# Designing a nanobody against a Bordetella carrier domain-containing protein

The target was a carrier domain-containing protein from Bordetella genomosp. 5.

Target sequence: MGAPYRGSSAEAVFFVMSDIPTSDAVRHRIAALLEAEFGISAAALLADTAFTEIDSKFDSLALLEVQFLLEAEYKIEFPTMQPGDVLPVNVSELAAIVLERMQAHG

Starting nanobody, numbered sequentially along the chain: QVQLVESGGGLVQAGGSLRLSCAASGITDSIRVVGWYRQAPGKERELVAGISLSGDRTYYADSVKGRFTISRDNAKNTVYLQMNSLKPEDTAVYYCAARIPGEVLKSYWGQGTQVTVSS

Structure prediction before any mutation:
Amino acid sequence: MGAPYRGSSAEAVFFVMSDIPTSDAVRHRIAALLEAEFGISAAALLADTAFTEIDSKFDSLALLEVQFLLEAEYKIEFPTMQPGDVLPVNVSELAAIVLERMQAHG
Amino acid sequence: QVQLVESGGGLVQAGGSLRLSCAASGITDSIRVVGWYRQAPGKERELVAGISLSGDRTYYADSVKGRFTISRDNAKNTVYLQMNSLKPEDTAVYYCAARIPGEVLKSYWGQGTQVTVSS
């Protein structure tokens, strides 16, 4: 077991910074993950182009799969979809949900 | 590879019920989501319901919410669609589709099963 750096709570500060990313960091991670998993353009995703405009095959089933991936990535739970709920249409909307769930969890 | 076989379609009177089955075989441990789609004559195929097999999460189109229930039996590698309170508007060919990791927007599709709801 190594001693922490000079500051008190160095491990606590590192842990907090590791668990709560910025909005931009989440957007970039989502874009990279979706490009890797689905082959869609990270540049278009980061420009907040609607998912269906990038690829018309990216429907609500693909979004369900994305929710699964992000739950594993960020250790969060997406809300259960209810009738009339608005699905996220682009990366920024998806990142906002991820951040909301991470912040609500602590 | 994954192979999907739908069953359980048929002719039913309005207000009736049917249960569709989507049996998966092959390399099924990679399946992340399964969806039920339907296509009525002259219309585009539409997603009706979906289920995430790892997270137990579901999706329903507004037109079927409260009437249809998607579920799974992992021991049988089978996904079900329980369709209650059927309406003539539900008449369509129903297809199941599965998605696996690393396949670029590729779905594996079954052959489809006809559901006909008479008034």
């Amino acid at each position: 077991m190594g001693a922490p750096y000079r500051g008190s709570s160095a491990e606590a500060v590192f842990f907090v910074m590791s668990d709560i990313p910025t909005s931009d960091a989440v957007r970039h991670r989502i874009a990279a993950l979706l490009e890797a998993e689905f082959g869609i353009s990270a540049a278009a995703l980061l420009a907040d182009t609607a998912f269906t405009e990038i690829d018309s095959k990216f429907d609500s089933l693909a979004l369900l799969e994305v929710q699964f991936l992000l739950e594993a990535e960020y250790k969060i739970e997406f809300p259960t979809m209810q009738p009339g709920d608005v699905l996220p249409v682009n990366v920024s909307e998806l990142a906002a949900i991820v951040l909301e769930r991470m912040q609500a969890h602590g | 590879q994954v192979q999907l076989v739908e069953s359980g379609g048929g002719l039913v009177q309005a207000g009736g019920s049917l249960r569709l089955s989507c049996a998966a075989s092959g390399i099924t441990d990679s399946i992340r989501v399964v969806g039920w789609y339907r296509q009525a004559p002259g219309k585009e195929r539409e997603l009706v319901a979906g289920i995430s097999l790892s997270g137990d999460r579901t999706y329903y189109a507004d037109s079927v919410k409260g009437r249809f229930t998607i579920s799974r039996d992992n021991a049988k590698n089978t996904v079900y669609l329980q369709m209650n309170s059927l309406k003539p508007e539900d008449t369509a060919v129903y297809y199941c589709a599965a998605r696996i990791p690393g396949e670029v927007l590729k779905s594996y599709w079954g052959q489809g099963t006809q559901v006909t709801v008479s008034s």

All structures and binding effects described here came from computation, and none was measured.

## CDR1, CDR2 and the target's helical face

The first variant, R32Y+I51L+T58D, was computed to be unfavorable against the starting design, which served as the baseline. In CDR1, R32 had formed salt bridges with the target's E37 and E65, while I51 and T58 in CDR2 only grazed target L64. Tyrosine cannot replace that charge, a plausible cost, but the variant had no reliable pose to inspect.

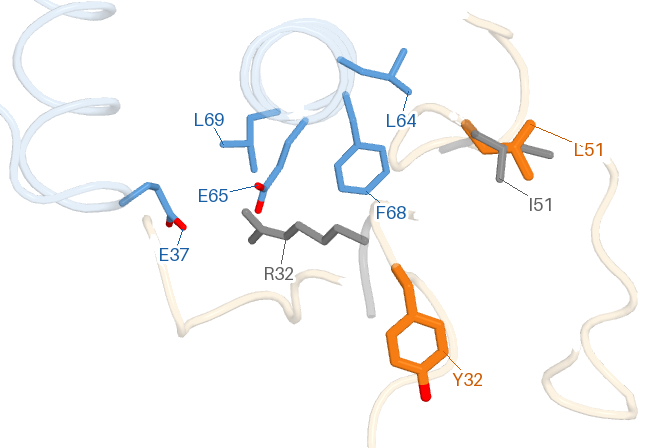
R32Y+I51L overlaid on the baseline pose near target E37, E65 and F68, with old side chains gray, new ones orange and target residues blue. Only one of the repeated predictions is pictured each time, with dashes for its possible hydrogen bonds; the discussion ignores those that don't recur across predictions.

G50E+S54R+L105G came out strongly unfavorable in the computation and could not be placed with confidence. Binder G50 had sat close to target L61 and L64, S54 against F68, and L105 against F38, D55, K57 and F58. The swaps put charges beside hydrophobic surface and removed a CDR3 side chain, and either change could have hurt.

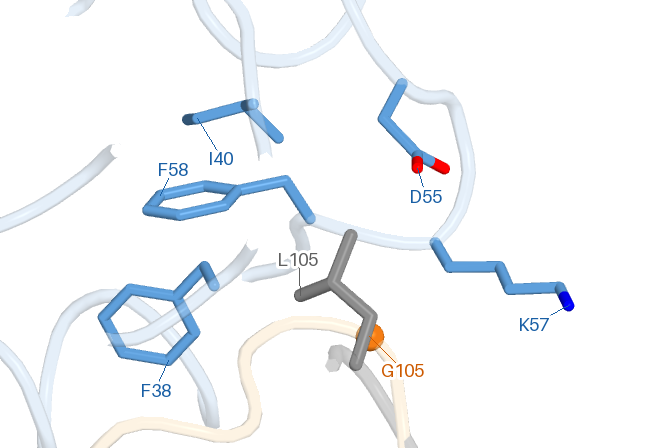
L105G overlaid on the baseline pose, with target F38, I40, D55, K57 and F58.

G35D+S54G+G55S was also computed to be strongly unfavorable, with an uncertain pose. Binder G35 had just reached target L61, so aspartate may have crowded a charge against that leucine. However, S54 also lost the side chain that met target F68. Binder G55 had made no lasting contact.

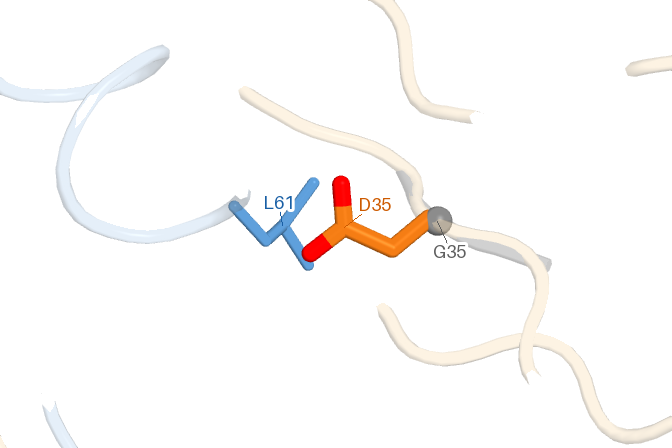
G35D overlaid on the baseline pose beside target L61.

## CDR3 and the pocket around target F58

The single swap L105F was computed to be strongly favorable and became the baseline. Leucine had lain against target F38, D55, K57 and F58. Phenylalanine kept D55 and F58 and reached I40, F51 and A62, suggesting that the larger ring filled a mostly hydrophobic pocket better. Elsewhere, binder Y59 gained target F68, R99 settled against target E65, and framework K65 hydrogen-bonded to target T80.

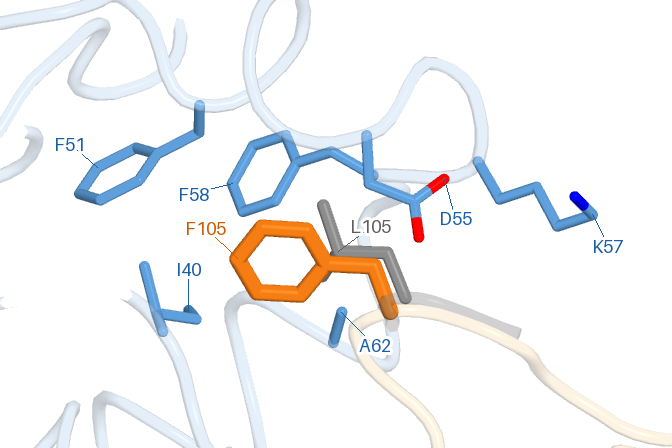
L105F among target I40, F51, D55, F58 and A62, with the old binder overlaid on the new pose.

For R57V+T58I+S107T, the computed effect was strongly unfavorable. Binder R57 had stretched along target F68 and A72 and formed a salt bridge with E71, T58 had skimmed F68, and S107 had hydrogen-bonded to target D59. Valine has neither arginine's reach nor its charge, making it a suspect, though no dependable pose emerged.

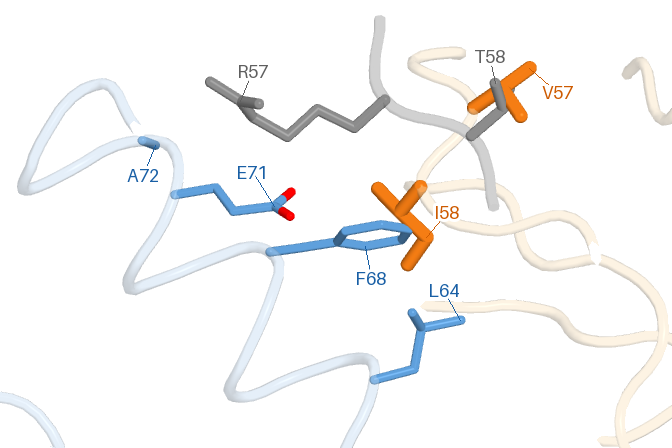
R57V+T58I overlaid on the baseline pose near target F68, E71 and A72.

S107P alone was computed to be strongly unfavorable, and its pose was unresolved. Proline removes the hydroxyl that had bonded to target D59 and restricts the CDR3 backbone. Either might have mattered on this baseline, but the contacts could not say which.

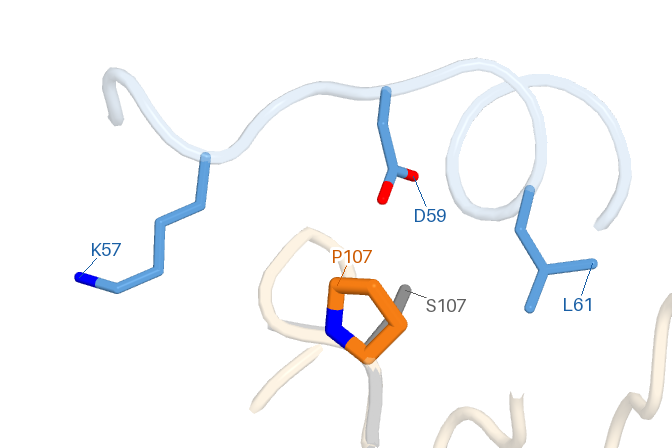
S107P overlaid on the baseline pose, with target K57, D59 and L61.

A97L+R99Q+F105Y proved strongly unfavorable in the model, again without a trustworthy pose. Binder A97 had lightly touched target L61, and R99 had lain across L61 and A62 while pairing with E65. Glutamine gave up that charge, and tyrosine added a hydroxyl to the pocket-filling ring, so there was more than one possible cause.

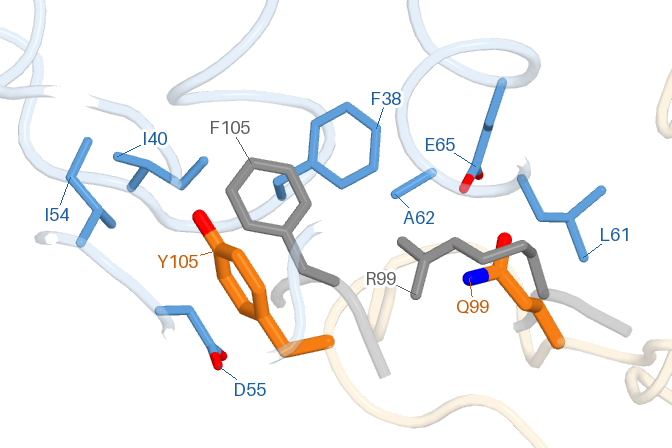
F105Y+R99Q overlaid on the baseline pose near target F38, I40, A62 and E65.

## CDR2 and the surface around target F68 and E71

R57K was computed to be unfavorable despite conserving the charge. Lysine kept target F68 but lost A72 and the E71 salt bridge. Binder F105 also slipped off target F51, although L47 gained target L61. Arginine's longer, flat-ended side chain seemed better suited to spanning this stretch of helix.

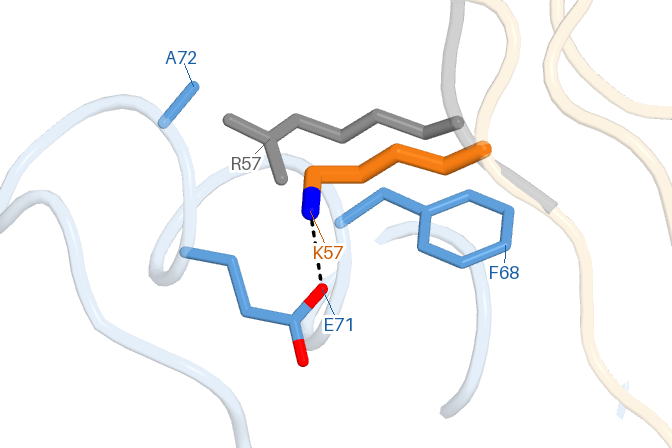
R57K with target F68, E71 and A72.

The computation also found R57S+F105L+S107G unfavorable. Serine at binder position 57 retained only target F68, and glycine at 107 dropped the hydrogen bond to target D59. Leucine at 105 returned to its original contacts, giving up target I40, F51 and A62. Each swap shed something, so the cost could have been shared.

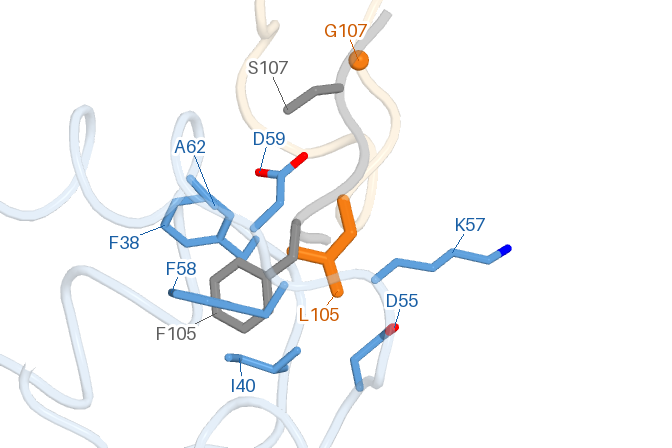
F105L+S107G with target F38, I40, F58, D59 and A62.

T58I was computed to be essentially neutral and was not kept. Both side chains merely brushed target F68, though binder L47 picked up target L61. This made T58I an unlikely cause of the earlier R57V+T58I+S107T result.

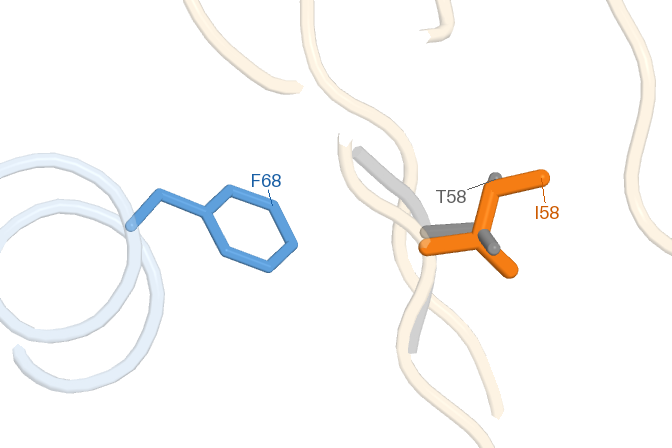
T58I beside target F68.

With R57D+R99L+S107Y, the computed change was strongly unfavorable. Aspartate at binder position 57 put a negative charge near target E71, and leucine at 99 still touched target E65 but could not pair with it. Y107 hydrogen-bonded to target D59 and the K57 backbone and reached L61, which apparently did not offset the lost salt bridges.

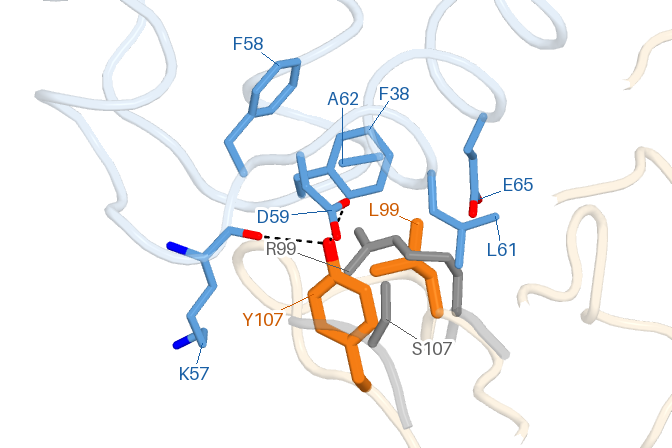
R99L+S107Y with target K57, D59, L61, A62 and E65.

G55D+Y59K+S107P was computed to be favorable, and all three swaps entered the baseline. At binder position 59, lysine kept tyrosine's contacts with target L64 and F68, traded T80 and a hydrogen bond to the M81 backbone for Q67, and added a salt bridge with E71. Binder D55 only grazed target A72, and P107 rested on target K57 instead of bonding to D59. The new charge pair was an attractive explanation, though it was never isolated. Proline's effect evidently depended on context, since it had been costly alone.

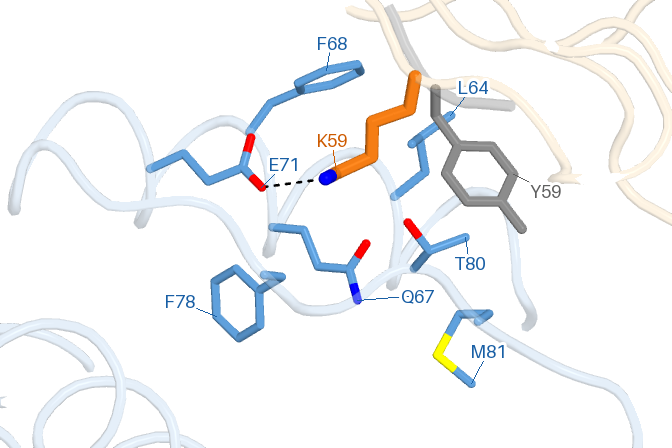
Y59K with target L64, Q67, F68, E71, T80 and M81.

## The loops facing target E37, F38 and E65

R32A+G50T+F105M was computed to be strongly unfavorable, leaving no credible pose. Alanine removed the salt bridge from binder R32 to target E37, and threonine added bulk near target L64 and F68. Flexible methionine may also have filled the pocket less well than F105, whose contacts by then included target F38 and K57.

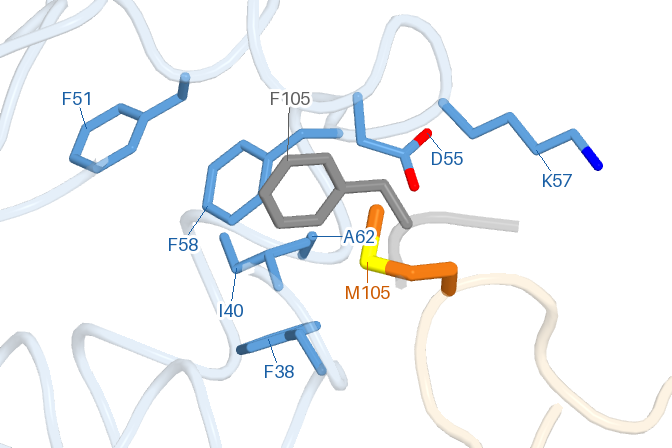
F105M with target F38, I40, F51, F58 and A62.

For R99Y+G102A+F105Y, the computed outcome was unfavorable. Binder Y99 hydrogen-bonded to target E37 but lost the E65 salt bridge, although R32 gained one there. A102 lost glycine's backbone hydrogen bond to target E37. Y105 bonded to target D59 and the A62 backbone while leaving I40, F51 and F58, as though its hydroxyl had drawn the ring away from the hydrophobic pocket.

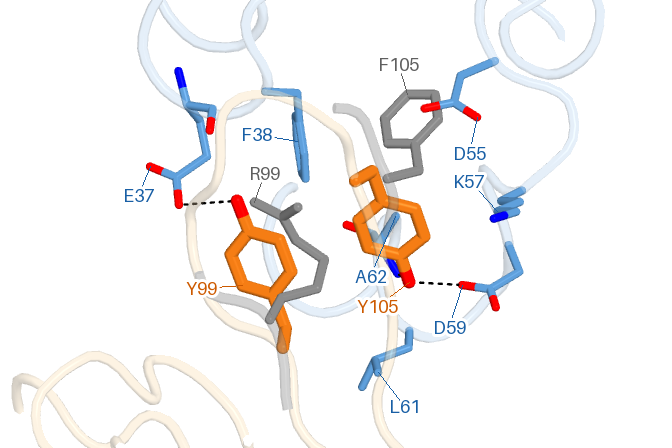
F105Y+R99Y with target E37, F38, K57, D59, L61 and A62.

R32P+I51F+V104G was computed to be favorable and became the baseline. Binder P32 exchanged the salt bridge to target E37 for contact with E65, and position 51 still only skimmed target F68. G104 lost valine's contacts with target I40 and D55 but kept the backbone hydrogen bond to F38. Binder F105 gained a backbone hydrogen bond to target D55, A97 met L61, and framework E46 reached P83. The loops may have seated better, but no single swap could be credited. R32's charge was evidently dispensable here.

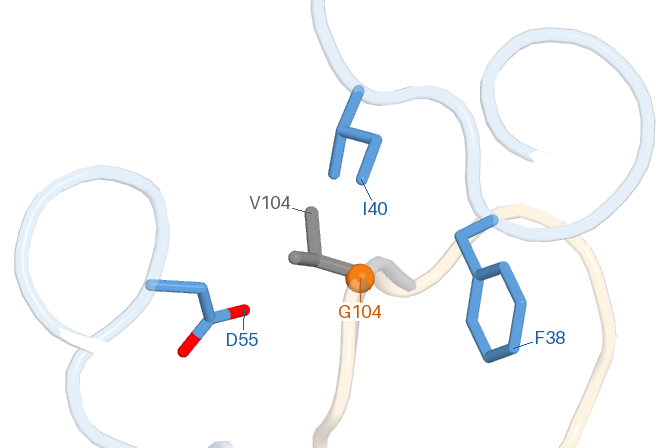
V104G with target F38, I40 and D55.

On its own, G50D was computed to be strongly unfavorable. Where glycine had only brushed target L64 and F68, aspartate pressed against L64 with its charge near E65. Binder P32 lost target E65, and V33 lost L64 and F68. Crowding and repulsion probably displaced CDR1, and new contacts from binder L53, R57 and W109 did not compensate.

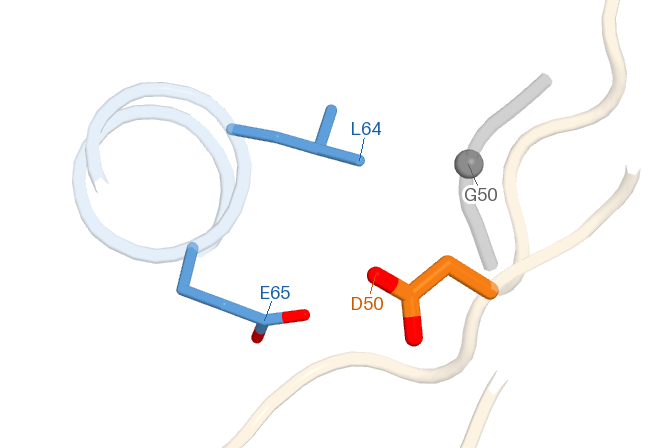
G50D beside target L64 and E65.

P32H+G35Y+A98L came out strongly unfavorable in the computation. Binder H32 hydrogen-bonded to target E37, Y35 lay against target L61 and L64 and bonded to E65 and the L61 backbone, and L98 had no stable contact. Meanwhile binder V33, R57 and A97 lost contacts with target L64, E71 and L61, respectively. Tyrosine may have wedged into a space that suited glycine.

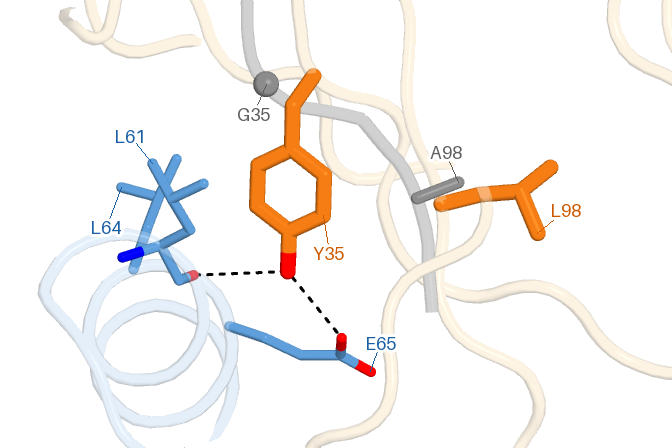
G35Y+A98L with target L61, L64 and E65.

The computed effect of T58Y+R99I+K106Y was strongly unfavorable. Binder Y58 stayed at the fringe of target F68, and Y106 came to rest on target K57. I99 preserved arginine's contacts with target F38, L61 and A62 but not the E65 salt bridge. That was the clearest loss, consistent with the other variants that replaced R99, although none changed it alone.

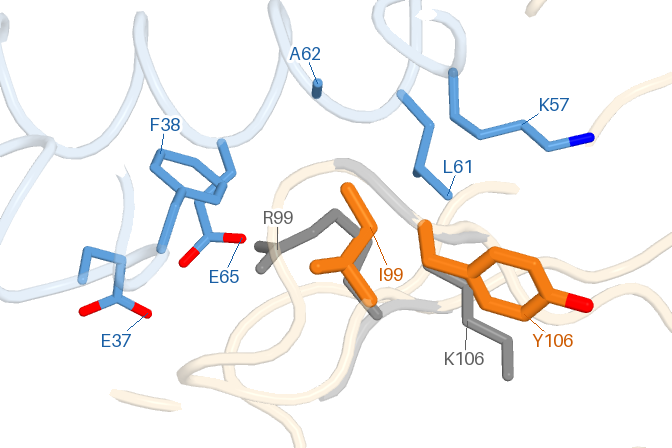
R99I+K106Y with target F38, K57, L61, A62 and E65.

F105K was computed to be strongly unfavorable. Lysine abandoned the pocket and formed a salt bridge with target E37, while binder R99 lost its own with target E65, P32 left E65, and K59 left L64. A charge in place of the ring appeared to unseat much of the interface.

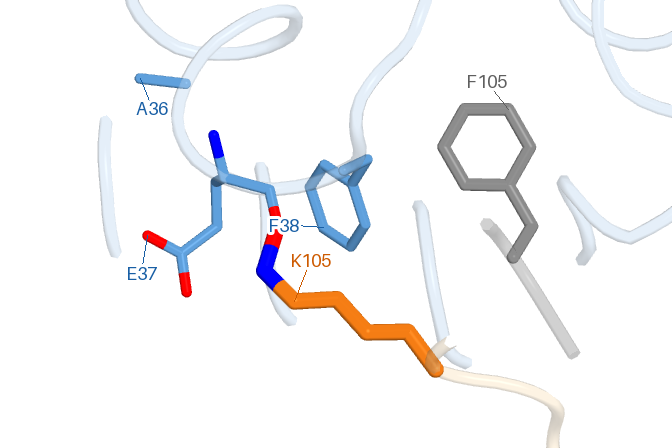
F105K near target A36, E37 and F38, with the old binder overlaid on the new pose.

## The interface as a whole

The best design carried R32P+I51F+G55D+Y59K+V104G+L105F+S107P. It was computed to be strongly favorable relative to the start, with a confidently predicted interface.

Final nanobody: QVQLVESGGGLVQAGGSLRLSCAASGITDSIPVVGWYRQAPGKERELVAGFSLSDDRTKYADSVKGRFTISRDNAKNTVYLQMNSLKPEDTAVYYCAARIPGEGFKPYWGQGTQVTVSS

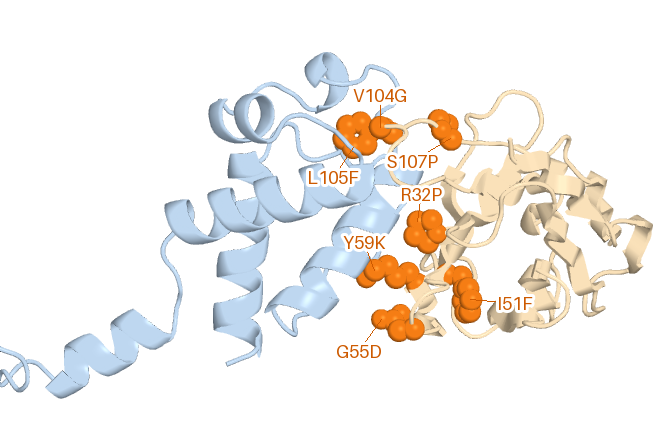
The final complex, with the target pale blue, the binder pale orange and side chains that differ from the start as orange spheres.

Above all, the predictions favored phenylalanine at binder position 105, in the pocket lined by target F38, I40, F51, F58 and A62. They also favored long, positive side chains that lay across hydrophobic surface and ended at a glutamate: R99 over target L61 toward E65, and R57 and K59 over target F68 toward E71. Arginine was preferred to lysine at 57, while the support for K59 and R99 came from combined swaps.

Around these, the favored design used compact residues. Binder P32, V33 and A97 met the target's helix, and G102 and G104 made backbone hydrogen bonds with target E37 and F38. Binder position 58 tolerated isoleucine, while proline at 107 was acceptable only alongside other swaps.

The predictions argued against replacing the ring at 105, adding bulk or charge at binder G35 and G50, removing the positive charge at 57 or 99, and placing an acid near target E65 or E71. New hydrogen bonds were no predicted gain when the pocket or those salt bridges were lost with them.